Engineer: The target is acetyl-CoA carboxylase from Fructilactobacillus fructivorans, possibly just one domain: MEAIPMNSDVTLAGNEILANIDHLFLRVPRTRYWMMIVNNVFDYEYDWFLSSKKKYQQERSQPLYVISNYDLEFLEAIVNYVGKRNLLTTYYRNFGNLVWPTAQRKIQS

The starting antibody Fv, numbered sequentially along each chain, is: VH: EVQLVESGGGLVQPGGSLRLSCAASGFTISDYRMHWVRQAPGKGLEWVAATKPKFGHTTYADSVKGRFTISADTSKNTAYLQMNSLRAEDTAVYYCARESYSSQRGLGYWGQGTLVTVSS VL: DIQMTQSPSSLSASVGDRVTITCRASQSVYLILAWYQQKPGKAPKLLIYSAFSLQSGVPSRFSGSRSGTDFTLTISSLQPEDFATYYCQQSYRKPTFGQGTKVEIK

Here is the predicted structure of the unmutated complex.
Amino acid sequence: MEAIPMNSDVTLAGNEILANIDHLFLRVPRTRYWMMIVNNVFDYEYDWFLSSKKKYQQERSQPLYVISNYDLEFLEAIVNYVGKRNLLTTYYRNFGNLVWPTAQRKIQS
Amino acid sequence: EVQLVESGGGLVQPGGSLRLSCAASGFTISDYRMHWVRQAPGKGLEWVAATKPKFGHTTYADSVKGRFTISADTSKNTAYLQMNSLRAEDTAVYYCARESYSSQRGLGYWGQGTLVTVSS
Amino acid sequence: DIQMTQSPSSLSASVGDRVTITCRASQSVYLILAWYQQKPGKAPKLLIYSAFSLQSGVPSRFSGSRSGTDFTLTISSLQPEDFATYYCQQSYRKPTFGQGTKVEIK
């Protein structure tokens, strides 16, 4: 399958996600940080979070971005764009057995 | 070019009904969350309703819930606001607006507005 | 619903002045806050989204800032065309607007 061409909506969304990480990612010592993407089947959107956990404390999640275009191919393009420009590990919630349309791999939670 | 053109405003008696239309061009309405926002004369902005036309998902302000119905016809690239049981406090200019995910739910595109007057 | 409290309700300033408008959310809205400009007889125009981000085509004299639930719109050097009413809007939950700030140029 041919790779999806990068378009202006993908780069705009990706750059905004990266900017929001810069505003919210405090890099507090002894704290683990990651991204969490939730498949919101009730609002038909993909919700991105900056999640963190300090030892002996509850996990925290802060909204980063909402992808209103509920298209898995569009999500895949943004995930790839952000992943090339950020080192945070990304986890996925509520994707079940869904497969990335371009990569043809199961979306791992 | 993105354009939104509202129509259907006018004078209506209390308890009456009116249907507003928002004809969209330059984009496919099913790809975006669409909003209605109103502004009473001399007053501020008040959000009214939103829909994701592709999915039929709708949300409403408490002030209009149960009286107004937002909808869309994707084949006509048009959103609608059905307003029932109208009250004097519903008098306003009604704007159609498009959300952009690059603007994080900001309303980047607006129509010119259509005036609804609810009066005896 | 999340209430947005905007201040001042109006102000007068001269061309070239720095103008600051403040908006406070009744609870956290994170970065999901926008600023709009509205001139008489016209639809609102998006200026700032995500608290900090300048909408395409908006002059760089406009900027946004945030401290917790307090948000600020700044016009660094007021121009004659900036006569307008300004609104903040949160959209973390059901969208709500501030009451507006009318900016009059002396």

Analyst: The structures and binding effects here are model predictions, and experiments might show otherwise.

Engineer: What happens with heavy-chain Ser102 to Gly, light-chain Leu31 to Thr and light-chain Tyr92 to Trp?

Analyst: The calculation disfavors this mutant. In the parent sequence, Ser102 touches target Leu12 and hydrogen-bonds through its backbone to Tyr65. Light-chain Leu31 rests against target Asn20 and Leu24, and light-chain Tyr92 against target Pro63. The mutant cannot be placed reliably, so loop flexibility or altered packing are only possible causes.

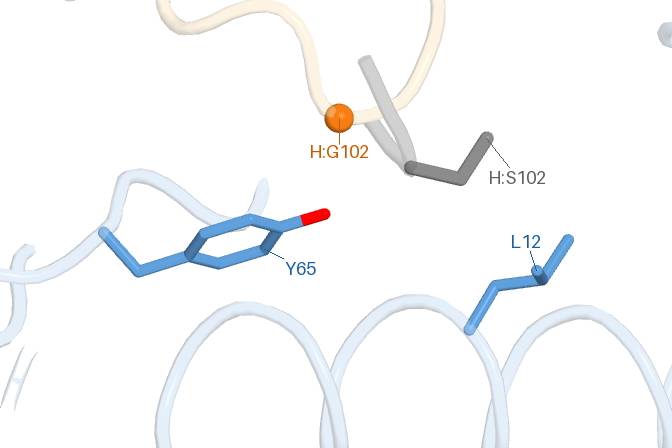
Heavy-chain Ser102 to Gly near target Leu12 and Tyr65, with the old side chain gray, the new one orange and target residues blue. Dashes in these pictures mark polar contacts in a single prediction; a bond that most other predictions lack is treated as absent in the text.

Engineer: And heavy-chain Tyr32 to Arg and Lys52 to His, with light-chain Phe52 to Tyr?

Analyst: Predicted binding is essentially unchanged, so the parent sequence stays. Heavy-chain position 32 only grazes the target either way. His52 keeps lysine's hydrogen bond to the target Ser68 backbone but loses the one to Tyr44, while heavy-chain Arg33 gains one to the target Asp43 backbone. Light-chain Tyr52 meets target His23 as phenylalanine does.

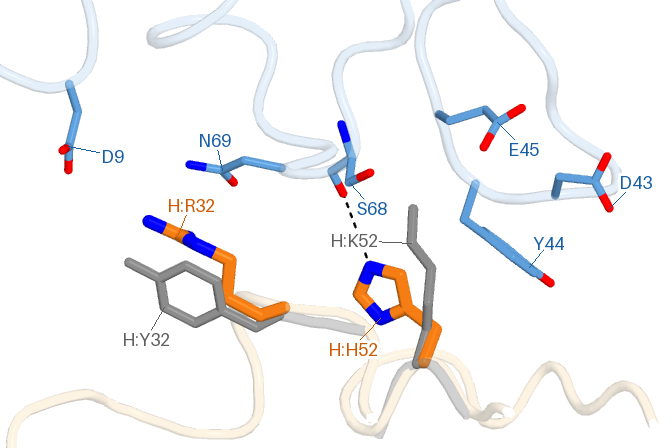
Heavy-chain Lys52 to His and Tyr32 to Arg, with target Asp9, Tyr44, Ser68 and Asn69.

Engineer: What about heavy-chain Tyr101 to Met with light-chain Phe52 to Ala?

Analyst: The pair is predicted to impair binding. Tyr101, in CDR-H3, lies against target Asp9, Ser68, Asn69 and Phe74, while light-chain Phe52 covers target His23. Losing either ring could cost packing, but no dependable model of this complex emerges.

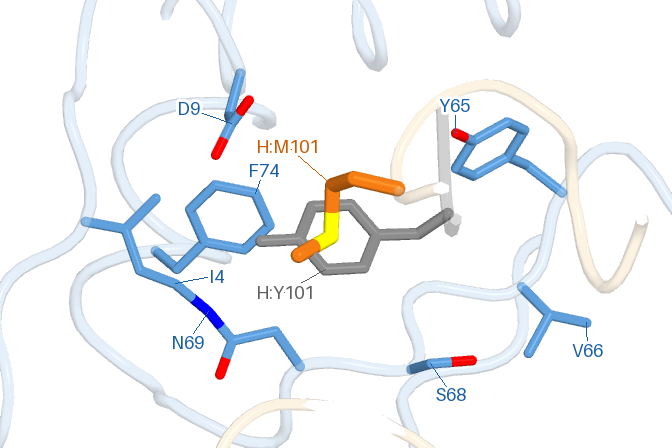
Heavy-chain Tyr101 to Met, with target Asp9, Ser68, Asn69 and Phe74.

Engineer: How do heavy-chain Tyr101 to Ile and Gln104 to Tyr fare?

Analyst: They are favored by the calculation and enter the parent sequence. Gln104 touches only target Tyr65, whereas Tyr104 lies along the target strand from Pro63 to Val66 and hydrogen-bonds to the Leu64 backbone. Ile101 contacts target Asp9 and Ala13 and pairs backbones with Ser68. Heavy-chain Arg105 leaves its salt bridge with target Glu45 for contact with Glu16. Broader coverage of the strand plausibly helps, though the edits aren't separated.

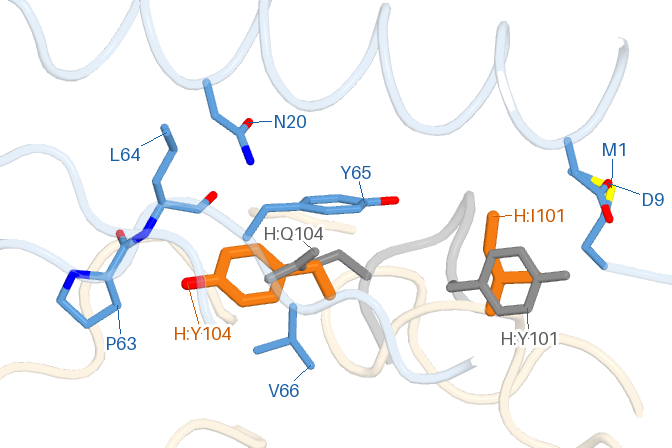
Heavy-chain Tyr101 to Ile and Gln104 to Tyr, with target Asp9 and Pro63 through Val66.

Engineer: What comes of heavy-chain Phe55 to Ile and light-chain Phe52 to Asn?

Analyst: The calculation strongly disfavors them. Phe55, in CDR-H2, sits against target Tyr44 and Tyr70, and light-chain Phe52 against target His23. Flat rings probably suit those aromatic partners, although the mutant's placement is too uncertain to confirm that.

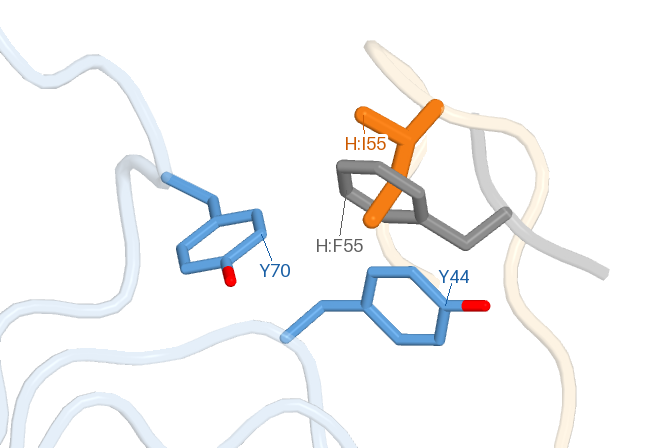
Heavy-chain Phe55 to Ile, with target Tyr44 and Tyr70.

Engineer: And heavy-chain Ser100 to Gly with Ser102 to Asn?

Analyst: Binding is predicted to be impaired. Glycine gives up Ser100's faint contact with target Ser68. Asn102 still touches target Tyr65 and hydrogen-bonds to it, but loses the bond that Ser102 now makes to the target Val66 backbone. That loss, or a looser CDR-H3, may be responsible.

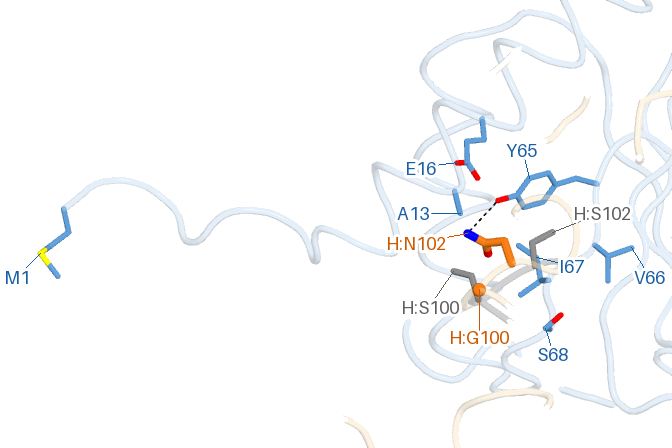
Heavy-chain Ser102 to Asn and Ser100 to Gly, with target Tyr65, Val66 and Ser68.

Engineer: What do heavy-chain Arg33 to Tyr and light-chain Leu31 to Tyr do?

Analyst: This mutant is disfavored by the calculation. Light-chain Tyr31 keeps leucine's contacts with target Asn20 and Leu24 and adds hydrogen bonds to Asn20 and the Leu64 backbone. Heavy-chain Tyr33, however, has no lasting target contact, whereas arginine forms a salt bridge with target Glu45. Losing that charge pair may outweigh the additions.

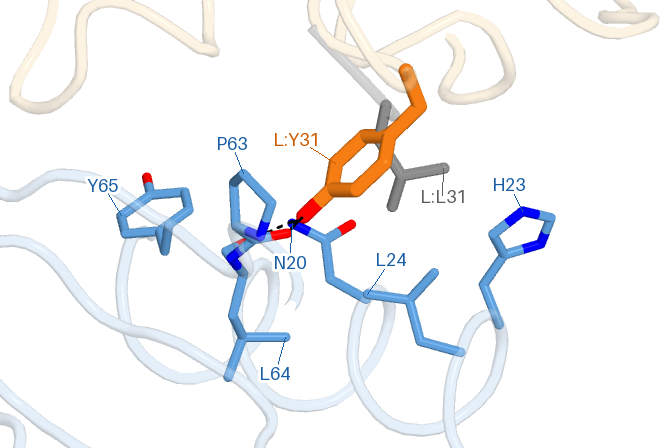
Light-chain Leu31 to Tyr, with target Asn20, Leu24 and Leu64.

Engineer: How about heavy-chain Tyr104 to Gly and Tyr109 to Thr?

Analyst: Together they are predicted to impair binding. Position 109 stays clear of the target either way. Gly104 merely brushes target Tyr65, giving up the ring's coverage of the strand, and heavy-chain Ile101 and Ser102 lose their bonds to the target Ser68 and Val66 backbones. The ring probably helps seat the whole loop.

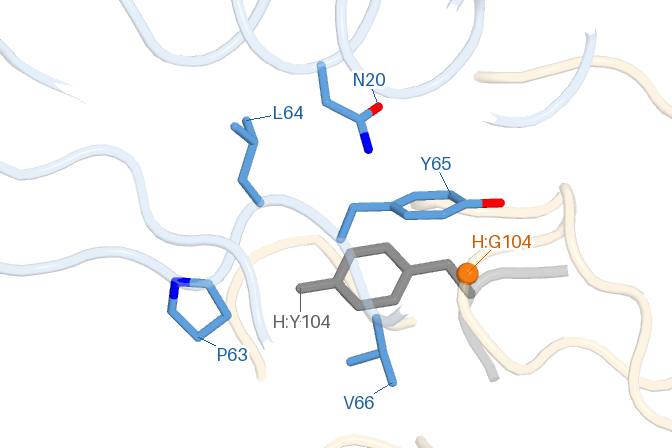
Heavy-chain Tyr104 to Gly, with target Pro63 through Val66.

Engineer: What about heavy-chain Tyr32 to Phe, Ser102 to Thr and Ser103 to Val?

Analyst: The calculation disfavors the combination, and the contacts don't explain why. Position 32 remains off the interface. Thr102 preserves serine's contact with target Tyr65 and its bond to the Val66 backbone, and Val103 sits more firmly against target Val66 than serine does.

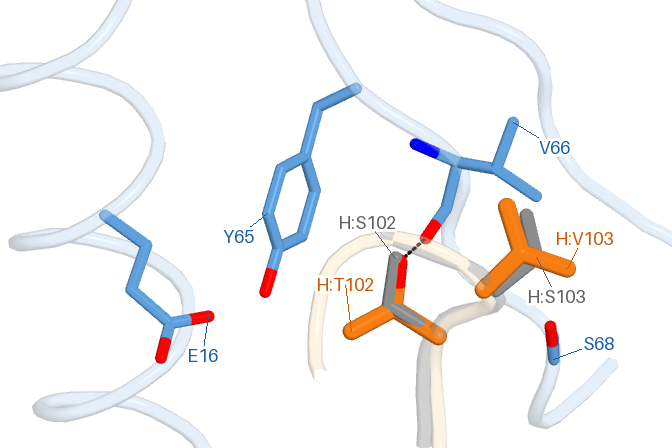
Heavy-chain Ser102 to Thr and Ser103 to Val, with target Tyr65, Val66 and Ser68.

Engineer: And heavy-chain Tyr32 to Ile and Lys52 to Met, with light-chain Tyr30 to Gln?

Analyst: These are predicted to impair binding severely, and no credible binding arrangement appears. In the parent sequence, Tyr32 has no stable contact, but Lys52 hydrogen-bonds to the backbone of target Asp43, Tyr44 and Ser68, which methionine's side chain cannot replicate. Light-chain Tyr30 leans on target Gln62 and Pro63, so losing its ring may also matter.

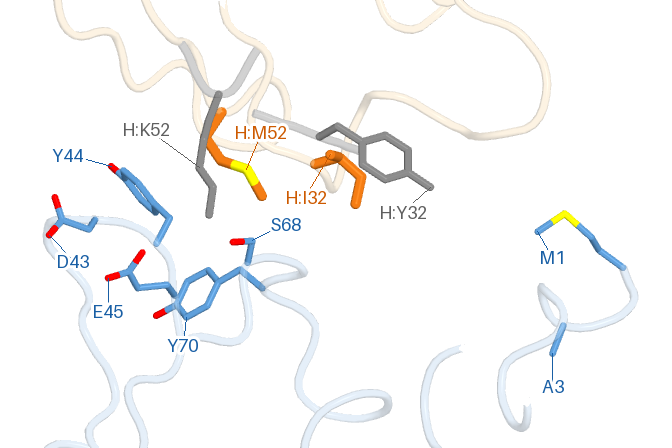
Heavy-chain Lys52 to Met and Tyr32 to Ile, with target Asp43, Tyr44 and Ser68.

Engineer: What happens with light-chain Ser50 to Thr and Phe52 to Asp?

Analyst: They are disfavored by the calculation. The antibody binds in a different orientation. Asp52 forms a salt bridge with target Arg60 in place of phenylalanine's contact with His23, and Thr50 meets target Pro63, whereas serine skims Asn20. The new contacts apparently don't make up for the old arrangement.

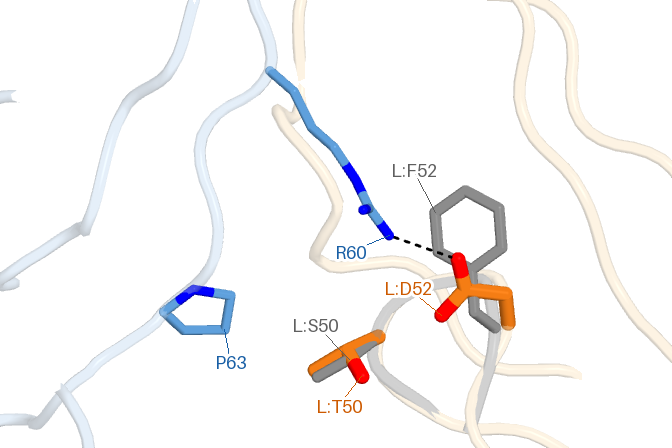
Light-chain Phe52 to Asp and Ser50 to Thr, with target Arg60 and Pro63 and the old binder laid onto the new pose.

Engineer: How do heavy-chain Tyr32 to His, Phe55 to Asp and Ile101 to Pro fare?

Analyst: The calculation heavily disfavors them, and the mutant's position is unresolved. Tyr32 has no contact to lose, but Asp55 replaces the ring beside target Tyr44 and Tyr70 with a charge. Pro101 lacks an amide hydrogen and could disrupt the backbone pairing with target Ser68.

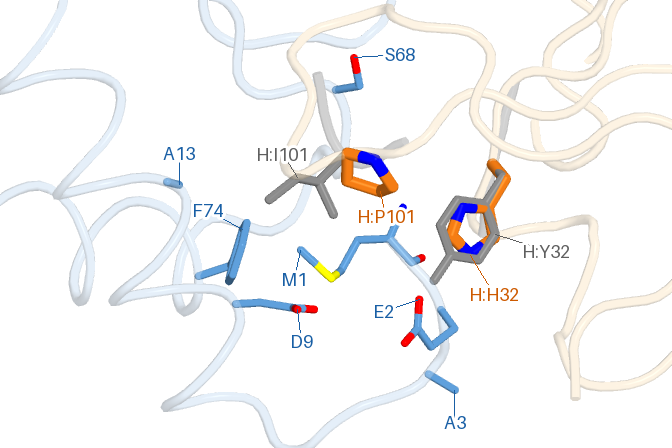
Heavy-chain Ile101 to Pro and Tyr32 to His, laid onto the earlier design's pose, with target Asp9, Ala13 and Ser68.

Engineer: What about heavy-chain Phe55 to Tyr with Ile101 to Tyr?

Analyst: Binding is predicted to improve, and both edits join the parent sequence. Tyr55 keeps the contacts with target Tyr44 and Tyr70. The restored Tyr101 retains isoleucine's contacts, reaches target Phe74, hydrogen-bonds to Glu16 and extends the backbone pairing to Asn69. A ring with a hydroxyl seems to suit this partly polar site, which hints that heavy-chain Tyr104 drives the earlier gain.

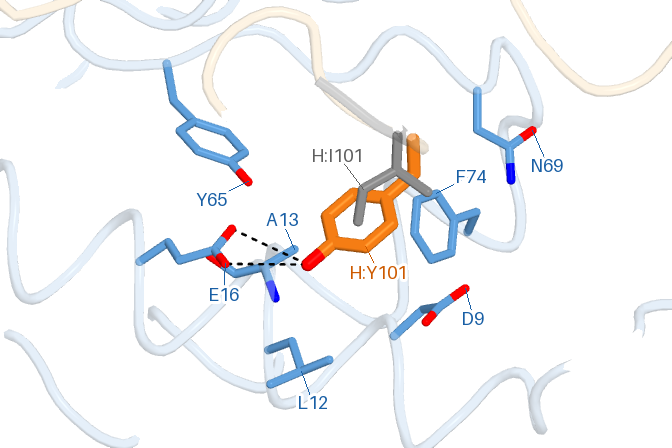
Heavy-chain Ile101 to Tyr, with target Asp9, Ala13, Glu16, Asn69 and Phe74.

Engineer: And heavy-chain Tyr104 to His with light-chain Tyr30 to Trp?

Analyst: This mutant is strongly disfavored by the calculation. Light-chain Trp30 keeps the contacts with target Gln62 and Pro63. His104 still touches target Leu64 and Tyr65 but loses Val66, and its hydrogen bond moves from the Tyr65 backbone to that of Leu64. Heavy-chain Tyr101 also loses its bonds to target Glu16 and Asn69. The smaller ring may support CDR-H3 poorly, though tryptophan could contribute.

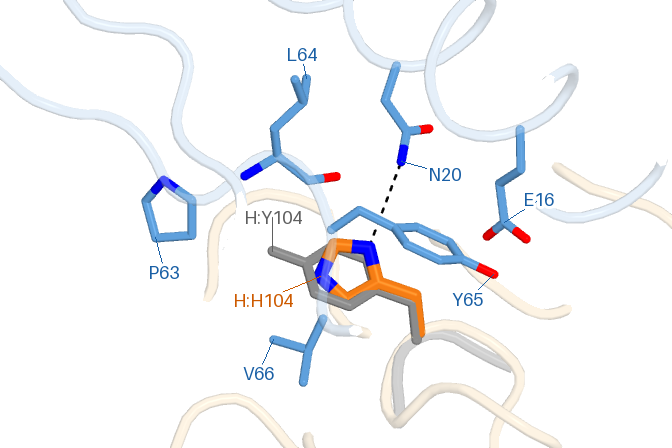
Heavy-chain Tyr104 to His, with target Glu16, Leu64, Tyr65 and Val66.

Engineer: What do heavy-chain Ile29 to Leu, light-chain Ile32 to Met and light-chain Pro95 to Ile do?

Analyst: The calculation favors them, so the parent sequence takes all three. None holds a target contact before or after, and heavy-chain Tyr104 even loses its bond to the target Tyr65 backbone. The contacts don't account for the gain, and an effect on loop shape is only a guess.

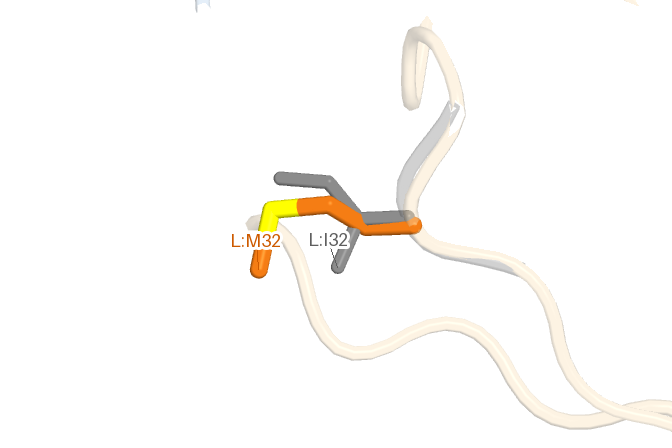
Light-chain Ile32 to Met, with no target residue close enough to be drawn.

Engineer: How about heavy-chain Tyr101 to Pro and Arg105 to Lys, with light-chain Tyr49 to Trp?

Analyst: They are predicted to impair binding greatly. In the parent sequence, all three engage target Glu16, the tyrosines by hydrogen bonds and the arginine by a salt bridge. None of the replacements keeps a stable contact. The antibody shifts, and CDR-H3 loses hydrogen bonds to target Val66 and Ser68. The cluster around Glu16 probably anchors the complex.

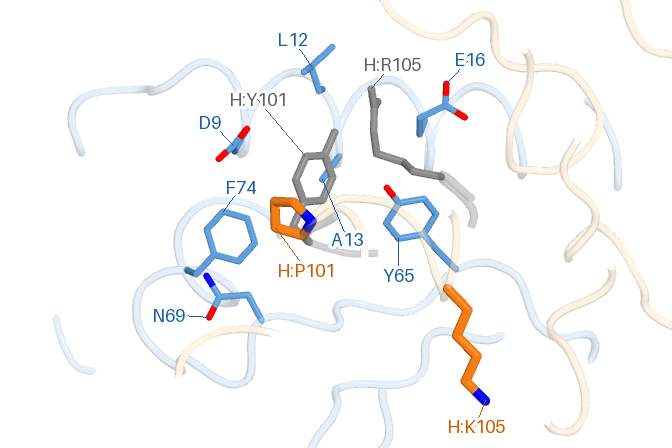
Heavy-chain Tyr101 to Pro and Arg105 to Lys, with target Asp9, Glu16, Asn69 and Phe74.

Engineer: And heavy-chain Arg33 to Asn with Arg105 to Met?

Analyst: The calculation disfavors the pair. Asn33 gives up the salt bridge with target Glu45 and only grazes Ser68, while Met105 trades the one with target Glu16 for contact with Leu12. Heavy-chain Tyr101 loses its Glu16 bond but gains bonds to the target Asp9 and Ala13 backbones. Neutral side chains likely serve these glutamates less well.

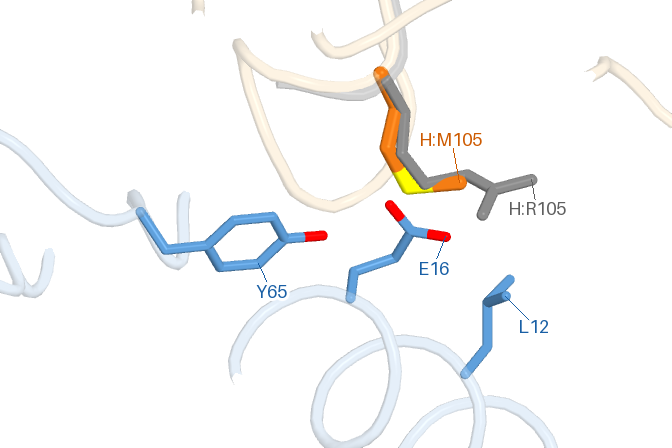
Heavy-chain Arg105 to Met, with target Leu12 and Glu16.

Engineer: Which design comes out best overall?

Analyst: It carries heavy-chain Ile29 to Leu, Phe55 to Tyr and Gln104 to Tyr, plus light-chain Ile32 to Met and Pro95 to Ile. It is predicted to bind far better than the start, with a confidently modelled interface: VH: EVQLVESGGGLVQPGGSLRLSCAASGFTLSDYRMHWVRQAPGKGLEWVAATKPKYGHTTYADSVKGRFTISADTSKNTAYLQMNSLRAEDTAVYYCARESYSSYRGLGYWGQGTLVTVSS VL: DIQMTQSPSSLSASVGDRVTITCRASQSVYLMLAWYQQKPGKAPKLLIYSAFSLQSGVPSRFSGSRSGTDFTLTISSLQPEDFATYYCQQSYRKITFGQGTKVEIK

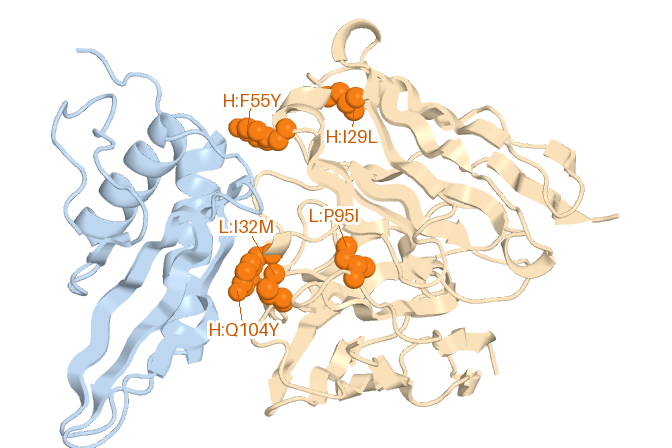
The final complex, with the target pale blue, the binder pale orange and side chains that differ from the start as orange spheres.

Engineer: What does this target want from a binder?

Analyst: The predictions favor a CDR-H3 that follows the target from Leu64 to Asn69, with tyrosines at heavy-chain 101 and 104 and serines between them. They favor heavy-chain Arg33 opposite target Glu45, and heavy-chain Arg105 and Tyr101 with light-chain Tyr49 around target Glu16. Heavy-chain 52 appears to need a hydrogen-bond donor for the target backbone. Aromatic rings are preferred at heavy-chain 55, beside target Tyr44 and Tyr70, and at light-chain 52, beside target His23.

The predictions argue against proline at heavy-chain 101, shrinking heavy-chain 104, neutralizing those arginines or removing those rings. Since every mutant combines edits, each preference for a single position remains an inference.